# Changing an antibody Fv against MsrB

The target is peptide methionine sulfoxide reductase MsrB: MSEKAKTLEEWQQQLTPDQFYVCRLKGTEHPFSGKYYKVPDVAGIYHCVCCGAELFETSTQFEAGCGWPSFYQPIKANAVEEHEDNSHNMHRVEVVCAQCKAHLGHVFPDGPPPTGLRYCINSIAINFQEK

The starting Fv, numbered sequentially along each chain (H: marks heavy, L: light, and target residues have no prefix): VH: EVQLLQSGAELVRPGALVKLSCKASGFTSDEFIFHWVKQRPEQGLEWFGWILLQVGFTIYDPKFQGKASITADTSSNTAYLQLSSLTSEDTAVYYCAGMELEDGKIAYWGQGTSVTVSS VL: DVLMTQTPLSLPVSLGDQASISCRSSQSLVSDMGETNLEWYLQKPGQSPKLLIYKVSNRFSGVPDRFSGSGSGTDFTLKISRVEAEDLGVYYCFQNTFGTNTFGGGTKLEIK

Backbone model:
């Protein structure tokens, strides 16, 4: 099998139950239940828990008060993909890892300068690596 | 049209074990979820777990995790509920219900299986 | 653990009345997508539950327009504009937002 084409079963064998639920089944962690909703005191990079790709860094992180880690932009423009979701009378933009398509969370237009964007990301979908 | 067909009624003794089945047909999704729901006589509905058919991934209500075991067989599109160490509190109708994962709603219900625990 | 509280437990009505049933969650039901996975079911005597409303306010296929759902966050309401005999039974709210799911305690809609 190619690294890009892992099956749902292969992901289940690799991930913890909570990681699998959020990242592959598009589940949502409870607000304030994860590790990373507060900005850490040290600089670092958040990686995709599924594939290890670099997604976000602490320099763009802020405390939004929403209960999930929040960033005003990804580490690079192509680190994530954004998929429009217009279901249920709502316009939502899903954020996925560009490399493995893991569900990460959503992006909203209510964030701070410079982008005005808030990437609201499930803690369970990312791992922090101190620099 | 999706249909869920559950196994027949069970009369069992306290301390025994019972395994109920629920077969799905007519779904088109690659990701189908079975939910299990308990209803004691003249009581409300209690959800206690779901399973993703295709990979056997489960989530349980913690209150039922030691009582119930949910499994599935992808080749037969069938989910199973195993109840252990039965007591009179396990006398109930057990429903399976179905959800295509992308829909996010429980749209399909089986007819229910009556389990009676009697000494 | 998310608790779902329904009121009233019993709602006696005359046919043609408007009925209103309340459901309150112990915590917000908003997902990371901003959706609220709050559902309403009707169980008639001797029958399996049937889906009426999903995602707070969407009527399931075949559900009459006299049923409407509303609410947000922690407070939700099911309304029946004109109760008919086929509407009698027990109504349940249900949350399925965070992987572990919860039914409300039920509200019995019955004739006065």
């Amino acid at each position: 099998m190619s690294e890009k084409a892992k099956t749902l079963e292969e992901w289940q064998q690799q991930l913890t139950p909570d990681q699998f639920y959020v990242c592959r089944l598009k589940g949502t962690e409870h607000p304030f239940s994860g590790k990373y909703y507060k900005v850490p005191d040290v600089a670092g990079i958040y990686h995709c828990v599924c594939c290890g790709a670099e997604l976000f860094e602490t320099s763009t992180q802020f405390e939004a008060g929403c209960g999930w880690p929040s960033f005003y932009q990804p580490i690079k423009a192509n680190a994530v993909e954004e998929h429009e979701d217009n279901s249920h009378n709502m316009h939502r933009v899903e954020v996925v890892c560009a490399q493995c398509k893991a569900h990460l969370g959503h992006v909203f237009p209510d964030g701070p300068p410079p982008t005005g964007l808030r990437y609201c990301i499930n803690s369970i979908a990312i791992n922090f690596q101190e620099k | 049209e999706v249909q869920l067909l559950q196994s027949g009624a069970e009369l069992v003794r306290p301390g025994a074990l019972v395994k109920l089945s629920c077969k799905a047909s007519g779904f088109t999704s690659d990701e189908f979820i079975f939910h299990w729901v308990k209803q004691r006589p003249e009581q409300g509905l209690e959800w206690f777990g779901w399973i993703l058919l295709q990979v056997g991934f489960t989530i349980y209500d913690p209150k039922f995790q030691g009582k119930a075991s949910i499994t599935a067989d992808t080749s037969s599109n069938t989910a199973y509920l195993q109840l252990s160490s039965l007591t009179s509190e396990d006398t109930a109708v057990y429903y399976c219900a179905g959800m295509e994962l992308e829909d996010g709603k429980i749209a399909y219900w089986g007819q229910g299986t009556s389990v009676t625990v009697s000494s | 653990d998310v608790l779902m509280t329904q009121t009233p437990l019993s709602l006696p009505v005359s046919l043609g009345d408007q009925a209103s049933i309340s459901c309150r969650s112990s915590q917000s039901l908003v997902s990371d997508m901003g959706e609220t996975n709050l559902e309403w079911y009707l169980q008639k005597p001797g029958q399996s539950p049937k889906l009426l409303i999903y995602k707070v306010s969407n009527r399931f296929s075949g559900v009459p327009d006299r049923f409407s759902g509303s609410g947000s966050g922690t407070d939700f309401t099911l309304k029946i504009s004109r109760v008919e005999a086929e509407d009698l039974g027990v109504y349940y709210c249900f949350q399925n937002t965070f992987g572990t799911n919860t039914f409300g305690g039920g509200t019995k809609l019955e004739i006065k």

Every structure and effect on binding described here is a computed prediction, not a measurement.

## Variant 1: L:Phe98Asn

L:Phe98Asn, in CDR-L3, is predicted to be harmful relative to the starting design, which remains the incumbent. The phenyl ring lies along a target loop, against Thr28, Glu29, His30 and Pro31. Asparagine is smaller and polar, and probably cannot cover that stretch. The variant has no reliably modelled binding position, so its contacts cannot be read.

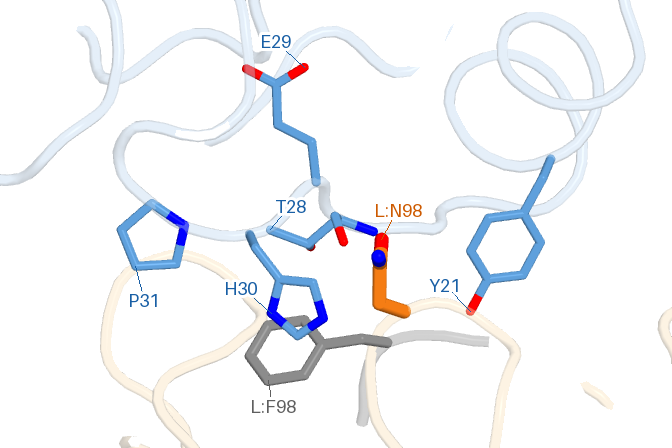
L:Phe98Asn, with the old side chain in gray, the new one in orange, and target residues Tyr21 and Thr28 to Pro31 in blue. These views use one predicted model apiece and draw its polar contacts as dashes; the description keeps to bonds found in a majority of the models.

## Variant 2: H:Phe57Met

H:Phe57Met, in CDR-H2, is expected to reduce affinity sharply and is discarded. The phenylalanine rests against Pro17, Phe20, Tyr21 and Leu25, a hydrophobic patch on a helical part of the target. With methionine, the Fv cannot be placed with confidence. Since methionine is also hydrophobic, the patch may need the shape and rigidity of a ring.

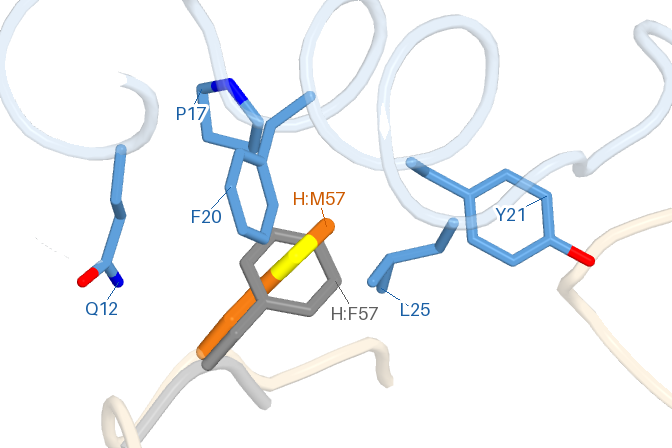
H:Phe57Met beside Gln12, Pro17, Phe20, Tyr21 and Leu25 of the target.

## Variant 3: H:Gly56Ile

The neighboring change, H:Gly56Ile, is inferior by the score and is not kept. The glycine only grazes Gln12, and the isoleucine complex is too uncertain to interpret, so contacts do not explain the loss. A bulky, β-branched residue may fit poorly into this part of CDR-H2.

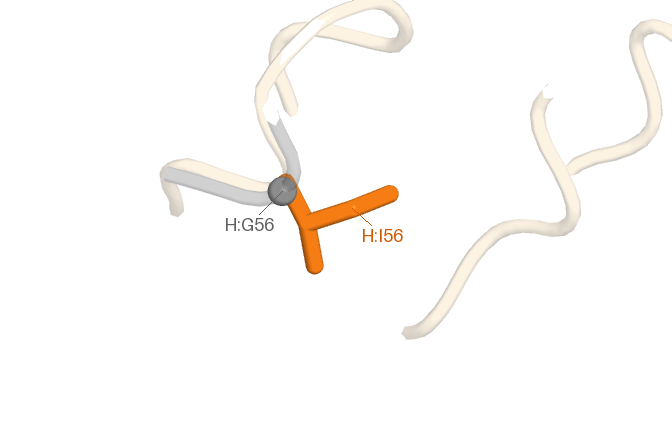
H:Gly56Ile, with no target residue near enough to be drawn.

## Variant 4: L:Met33Gly

L:Met33Gly, in CDR-L1, is predicted to be strongly beneficial and becomes the incumbent. The methionine leans on His106 and makes backbone hydrogen bonds to Arg92 and His106, both in target strands. Glycine keeps only the bond to His106, and L:Gly34 also loses its backbone bond to Arg92.

In exchange, L:Ser31 settles against Thr28, while L:Asp32 gains a backbone hydrogen bond to Thr28 and a hydrogen bond to His106. Removing the side chain probably gives the loop the room or flexibility to seat these neighbors better.

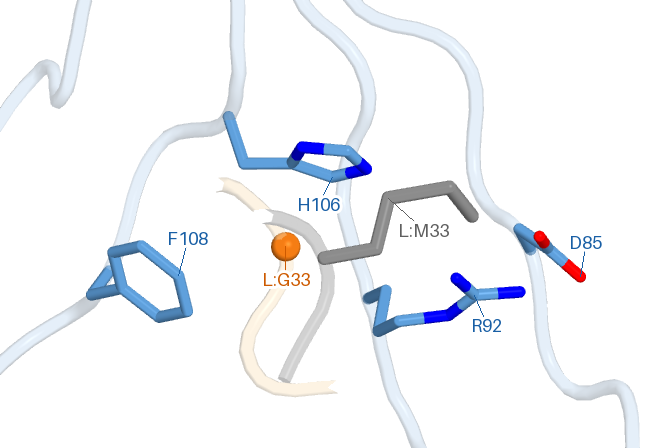
L:Met33Gly with target residues Asp85, Arg92, His106 and Phe108.

## Variant 5: H:Glu31Leu

H:Glu31Leu, in CDR-H1, is expected to enhance affinity and is carried forward. Both side chains make only glancing contact with Leu8, so the contacts offer no clear explanation. A nonpolar group may be a better neighbor for that leucine than a carboxylate.

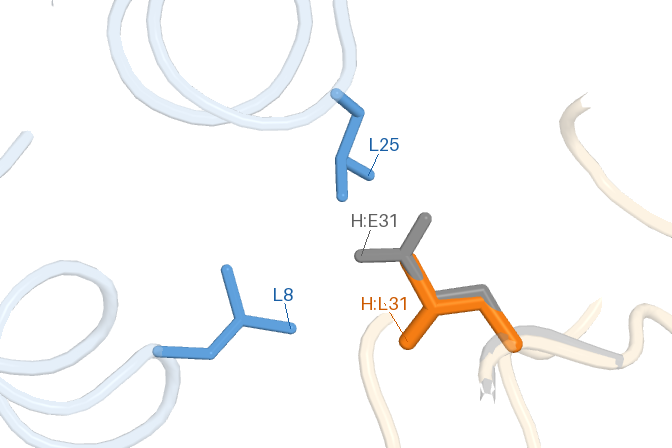
H:Glu31Leu near the target's Leu8 and Leu25.

## Variant 6: L:Asp32Glu and L:Phe98Tyr

Together, L:Asp32Glu and L:Phe98Tyr are predicted to be neutral, and the incumbent stands. The aspartate hydrogen bonds to Thr28, His103, His106 and Asn122. The longer glutamate still bonds to both histidines and reaches Trp68 and Gly105, but now merely rests against Thr28 and Asn122. L:Gly33 also loses its backbone bond to His106. The tyrosine covers the same loop as the phenylalanine did. Gains and losses may cancel, though neither change is tested alone.

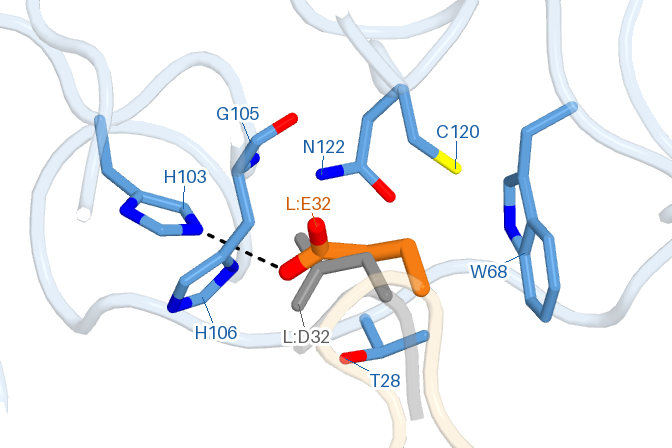
L:Asp32Glu among target residues including Thr28, Trp68, His103, His106 and Asn122.

## Variant 7: L:Tyr54Val

The framework change L:Tyr54Val is predicted to be harmless, but brings no gain and is not adopted. The tyrosine brushes His88, in a target loop, whereas valine makes no consistent contact. That marginal touch appears to contribute little in this incumbent.

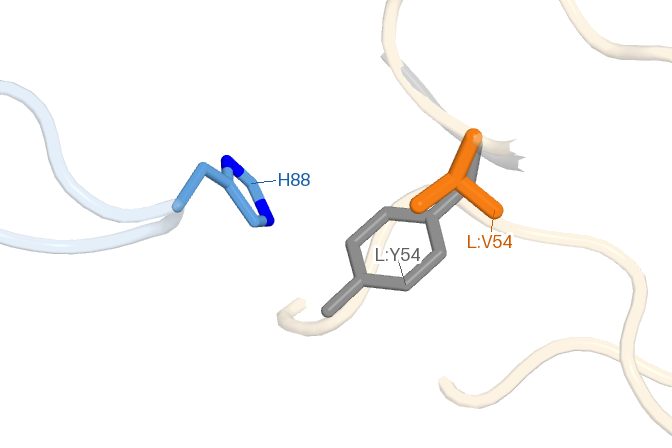
L:Tyr54Val next to His88 of the target.

## Variant 8: H:Val55Gly

H:Val55Gly, in CDR-H2, is predicted to be deleterious and is dropped. Valine nestles against the helical residues Leu8, Glu9, Gln12 and Phe20, while glycine only skims Glu9 and Gln12. H:Phe57 picks up a contact with Gln12, apparently too little to replace the nonpolar surface that valine buries.

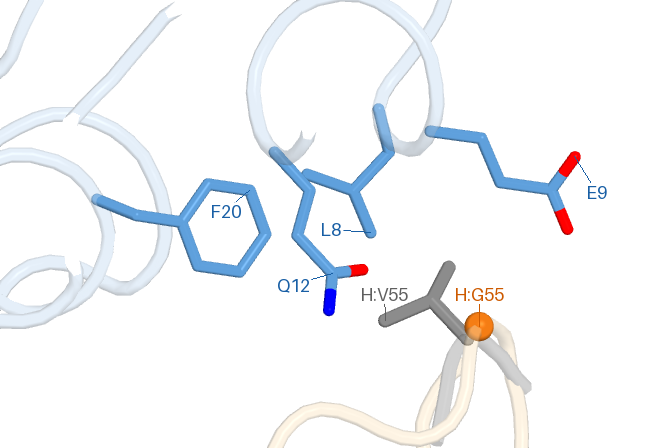
H:Val55Gly with the target's Leu8, Glu9, Gln12 and Phe20.

## Variant 9: H:Phe57Gln

H:Phe57Gln is far inferior to the incumbent by the score and is rejected. Without the ring against Pro17, Phe20, Tyr21 and Leu25, no dependable binding position emerges. A polar amide is a poor chemical match for that patch, but nonpolar methionine also fares badly, so the missing ring is the likelier common cause.

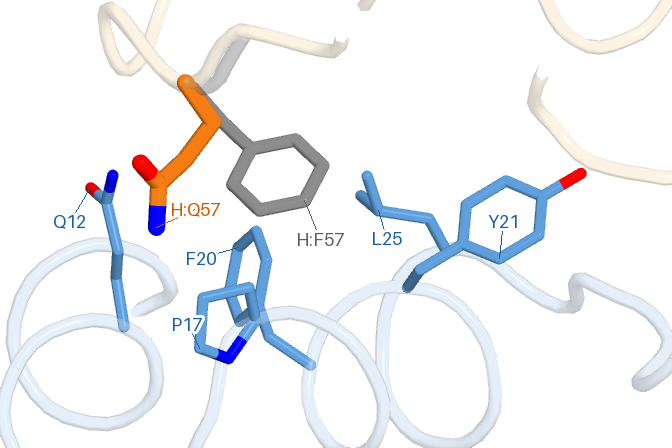
H:Phe57Gln, laid onto the incumbent's pose, with target residues Gln12, Pro17, Phe20, Tyr21 and Leu25.

## Variant 10: H:Leu31Val and L:Gly33Asp

Combining H:Leu31Val with L:Gly33Asp is expected to reduce affinity greatly, and neither is kept. The valine loses the leucine's faint contact with Leu8. The aspartate lies against Arg92 and His106 and forms a salt bridge with Arg92, but lacks glycine's backbone bond to His106. A side chain here may unseat CDR-L1, which would agree with variant 4, although the two changes cannot be separated. A new salt bridge does not guarantee a better design.

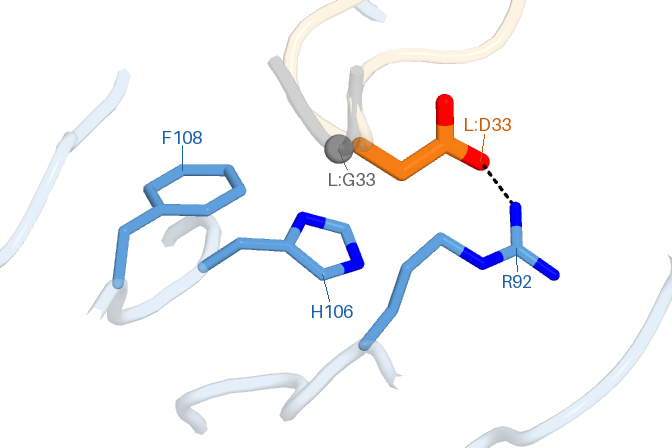
L:Gly33Asp beside target residues Arg92, His106 and Phe108.

## Variant 11: H:Gly56Ser

H:Gly56Ser is level with the incumbent by the score, so glycine stays. Serine, like glycine, makes only passing contact with Gln12. Set beside the isoleucine result, this suggests that the position needs a small residue, though not necessarily glycine.

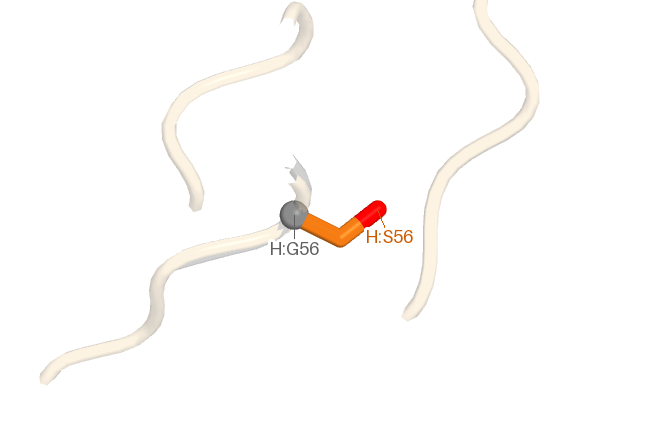
H:Gly56Ser, with no target residue within drawing distance.

## Variant 12: L:Gly34Asp and L:Tyr54Gly

The pair L:Gly34Asp and L:Tyr54Gly is expected to leave affinity about the same and is not carried forward. In CDR-L1, L:Gly34 lightly touches Met90 and Phe108, whereas aspartate sits more firmly against Phe108. Removing the tyrosine loses its slight contact with His88. Elsewhere, H:Phe57 gains contact with Gln12 and L:Asp32 a backbone hydrogen bond to His106. The tyrosine again looks dispensable, and the added contacts bring no net benefit.

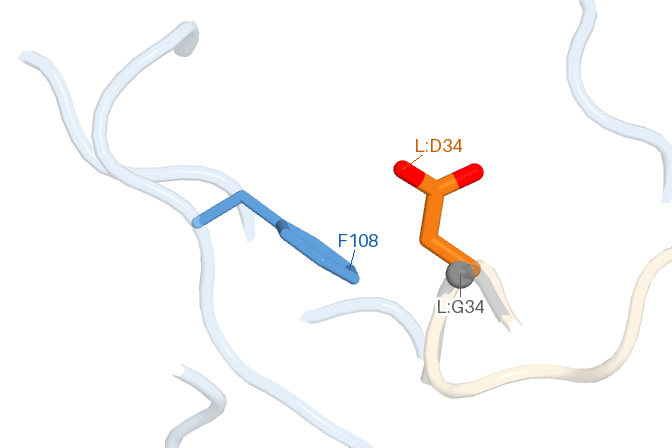
L:Gly34Asp alongside the target's Phe108.

## Variant 13: H:Phe57Met and L:Glu35Val

H:Phe57Met with L:Glu35Val is predicted to be very harmful, leaving the incumbent in place. These changes remove the ring from the helical patch and a CDR-L1 glutamate that, in the incumbent, contacts Met90 and forms a salt bridge with Arg92. The new complex is too uncertain for contacts to be assigned. H:Phe57Met alone causes a large loss in variant 2, so this says little about L:Glu35Val.

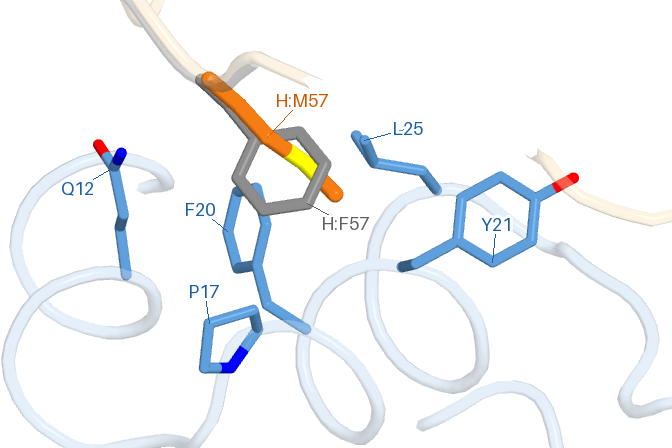
H:Phe57Met, superimposed on the incumbent's pose, with target residues Gln12, Pro17, Phe20, Tyr21 and Leu25.

## Variant 14: L:Ser31Phe

L:Ser31Phe, in CDR-L1, is inferior by the score and is set aside. The ring keeps serine's contact with Thr28 and adds one with Trp68, but neighboring L:Asp32 loses a hydrogen bond to Thr28. The extra bulk plausibly disturbs a polar network that is worth more than the added hydrophobic contact.

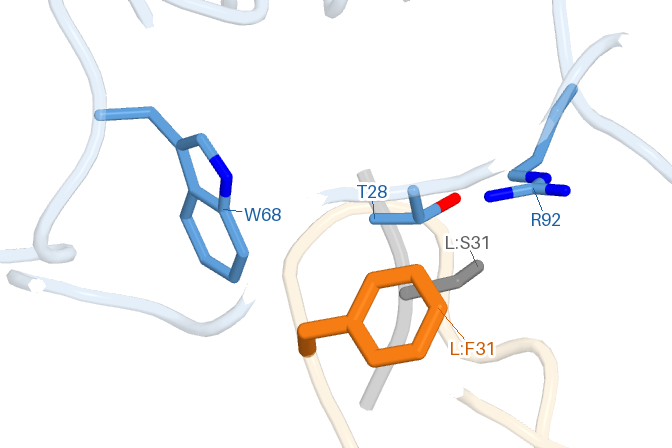
L:Ser31Phe with target residues Thr28, Trp68 and Arg92.

## Variant 15: L:Ser31Asp and L:Gly99Ala

L:Ser31Asp and L:Gly99Ala are jointly predicted to be helpful, and both enter the incumbent. The aspartate stays against Thr28 and adds a salt bridge with Arg92. In CDR-L3, alanine preserves glycine's backbone hydrogen bond to Tyr21 and adds packing against that residue.

Around them, H:Phe57 gains contact with Gln12, L:Glu35 a hydrogen bond to Ser87, and L:Phe98 a backbone bond to Tyr21, while H:Ile59 loses contact with Tyr21. Both new side chains are compact and seem to suit their partners, so either or both could account for the gain.

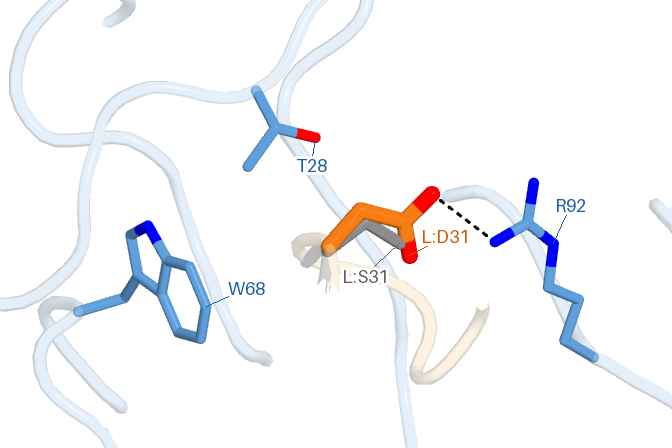
L:Ser31Asp with target residues Thr28, Trp68 and Arg92.

## The resulting design

The best design carries H:Glu31Leu, L:Ser31Asp, L:Met33Gly and L:Gly99Ala. It is far superior to the start by the score, and its interface is predicted with confidence.

Its sequence is: VH: EVQLLQSGAELVRPGALVKLSCKASGFTSDLFIFHWVKQRPEQGLEWFGWILLQVGFTIYDPKFQGKASITADTSSNTAYLQLSSLTSEDTAVYYCAGMELEDGKIAYWGQGTSVTVSS VL: DVLMTQTPLSLPVSLGDQASISCRSSQSLVDDGGETNLEWYLQKPGQSPKLLIYKVSNRFSGVPDRFSGSGSGTDFTLKISRVEAEDLGVYYCFQNTFATNTFGGGTKLEIK

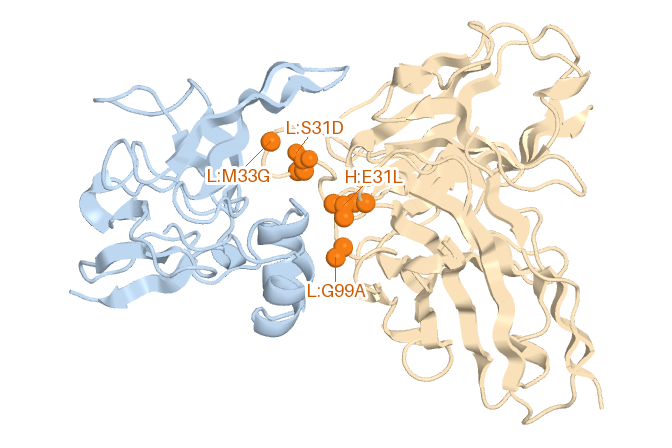
The whole final complex, with the target in pale blue, the binder in pale orange, and side chains that differ from the start as orange spheres.

## What MsrB wants from a binder

On the target's helical patch, the predictions favor well-shaped hydrophobic side chains from CDR-H2. H:Phe57 covers Pro17, Phe20, Tyr21 and Leu25, with H:Val55 beside it and support from the untested H:Trp50 and H:Leu52. Near Leu8, leucine is preferred to glutamate at H:31. In CDR-L3, the predictions favor an aromatic ring at L:98, along the loop from Thr28 to Pro31.

In CDR-L1, they favor compact residues and polar contacts: a carboxylate at L:32 facing His103 and His106, and glycine at L:33, which gives the largest predicted gain. Aspartate at L:31, toward Arg92, is favored in combination with alanine at L:99, against Tyr21. L:54 appears tolerant, although its tyrosine hydrogen bonds to His88 in the final model.

The predictions argue against trading the ring at H:57 or L:98 for a nonaromatic side chain, stripping H:55 to glycine, adding bulk at H:56 or L:31, and probably restoring a side chain at L:33, even one that offers a salt bridge.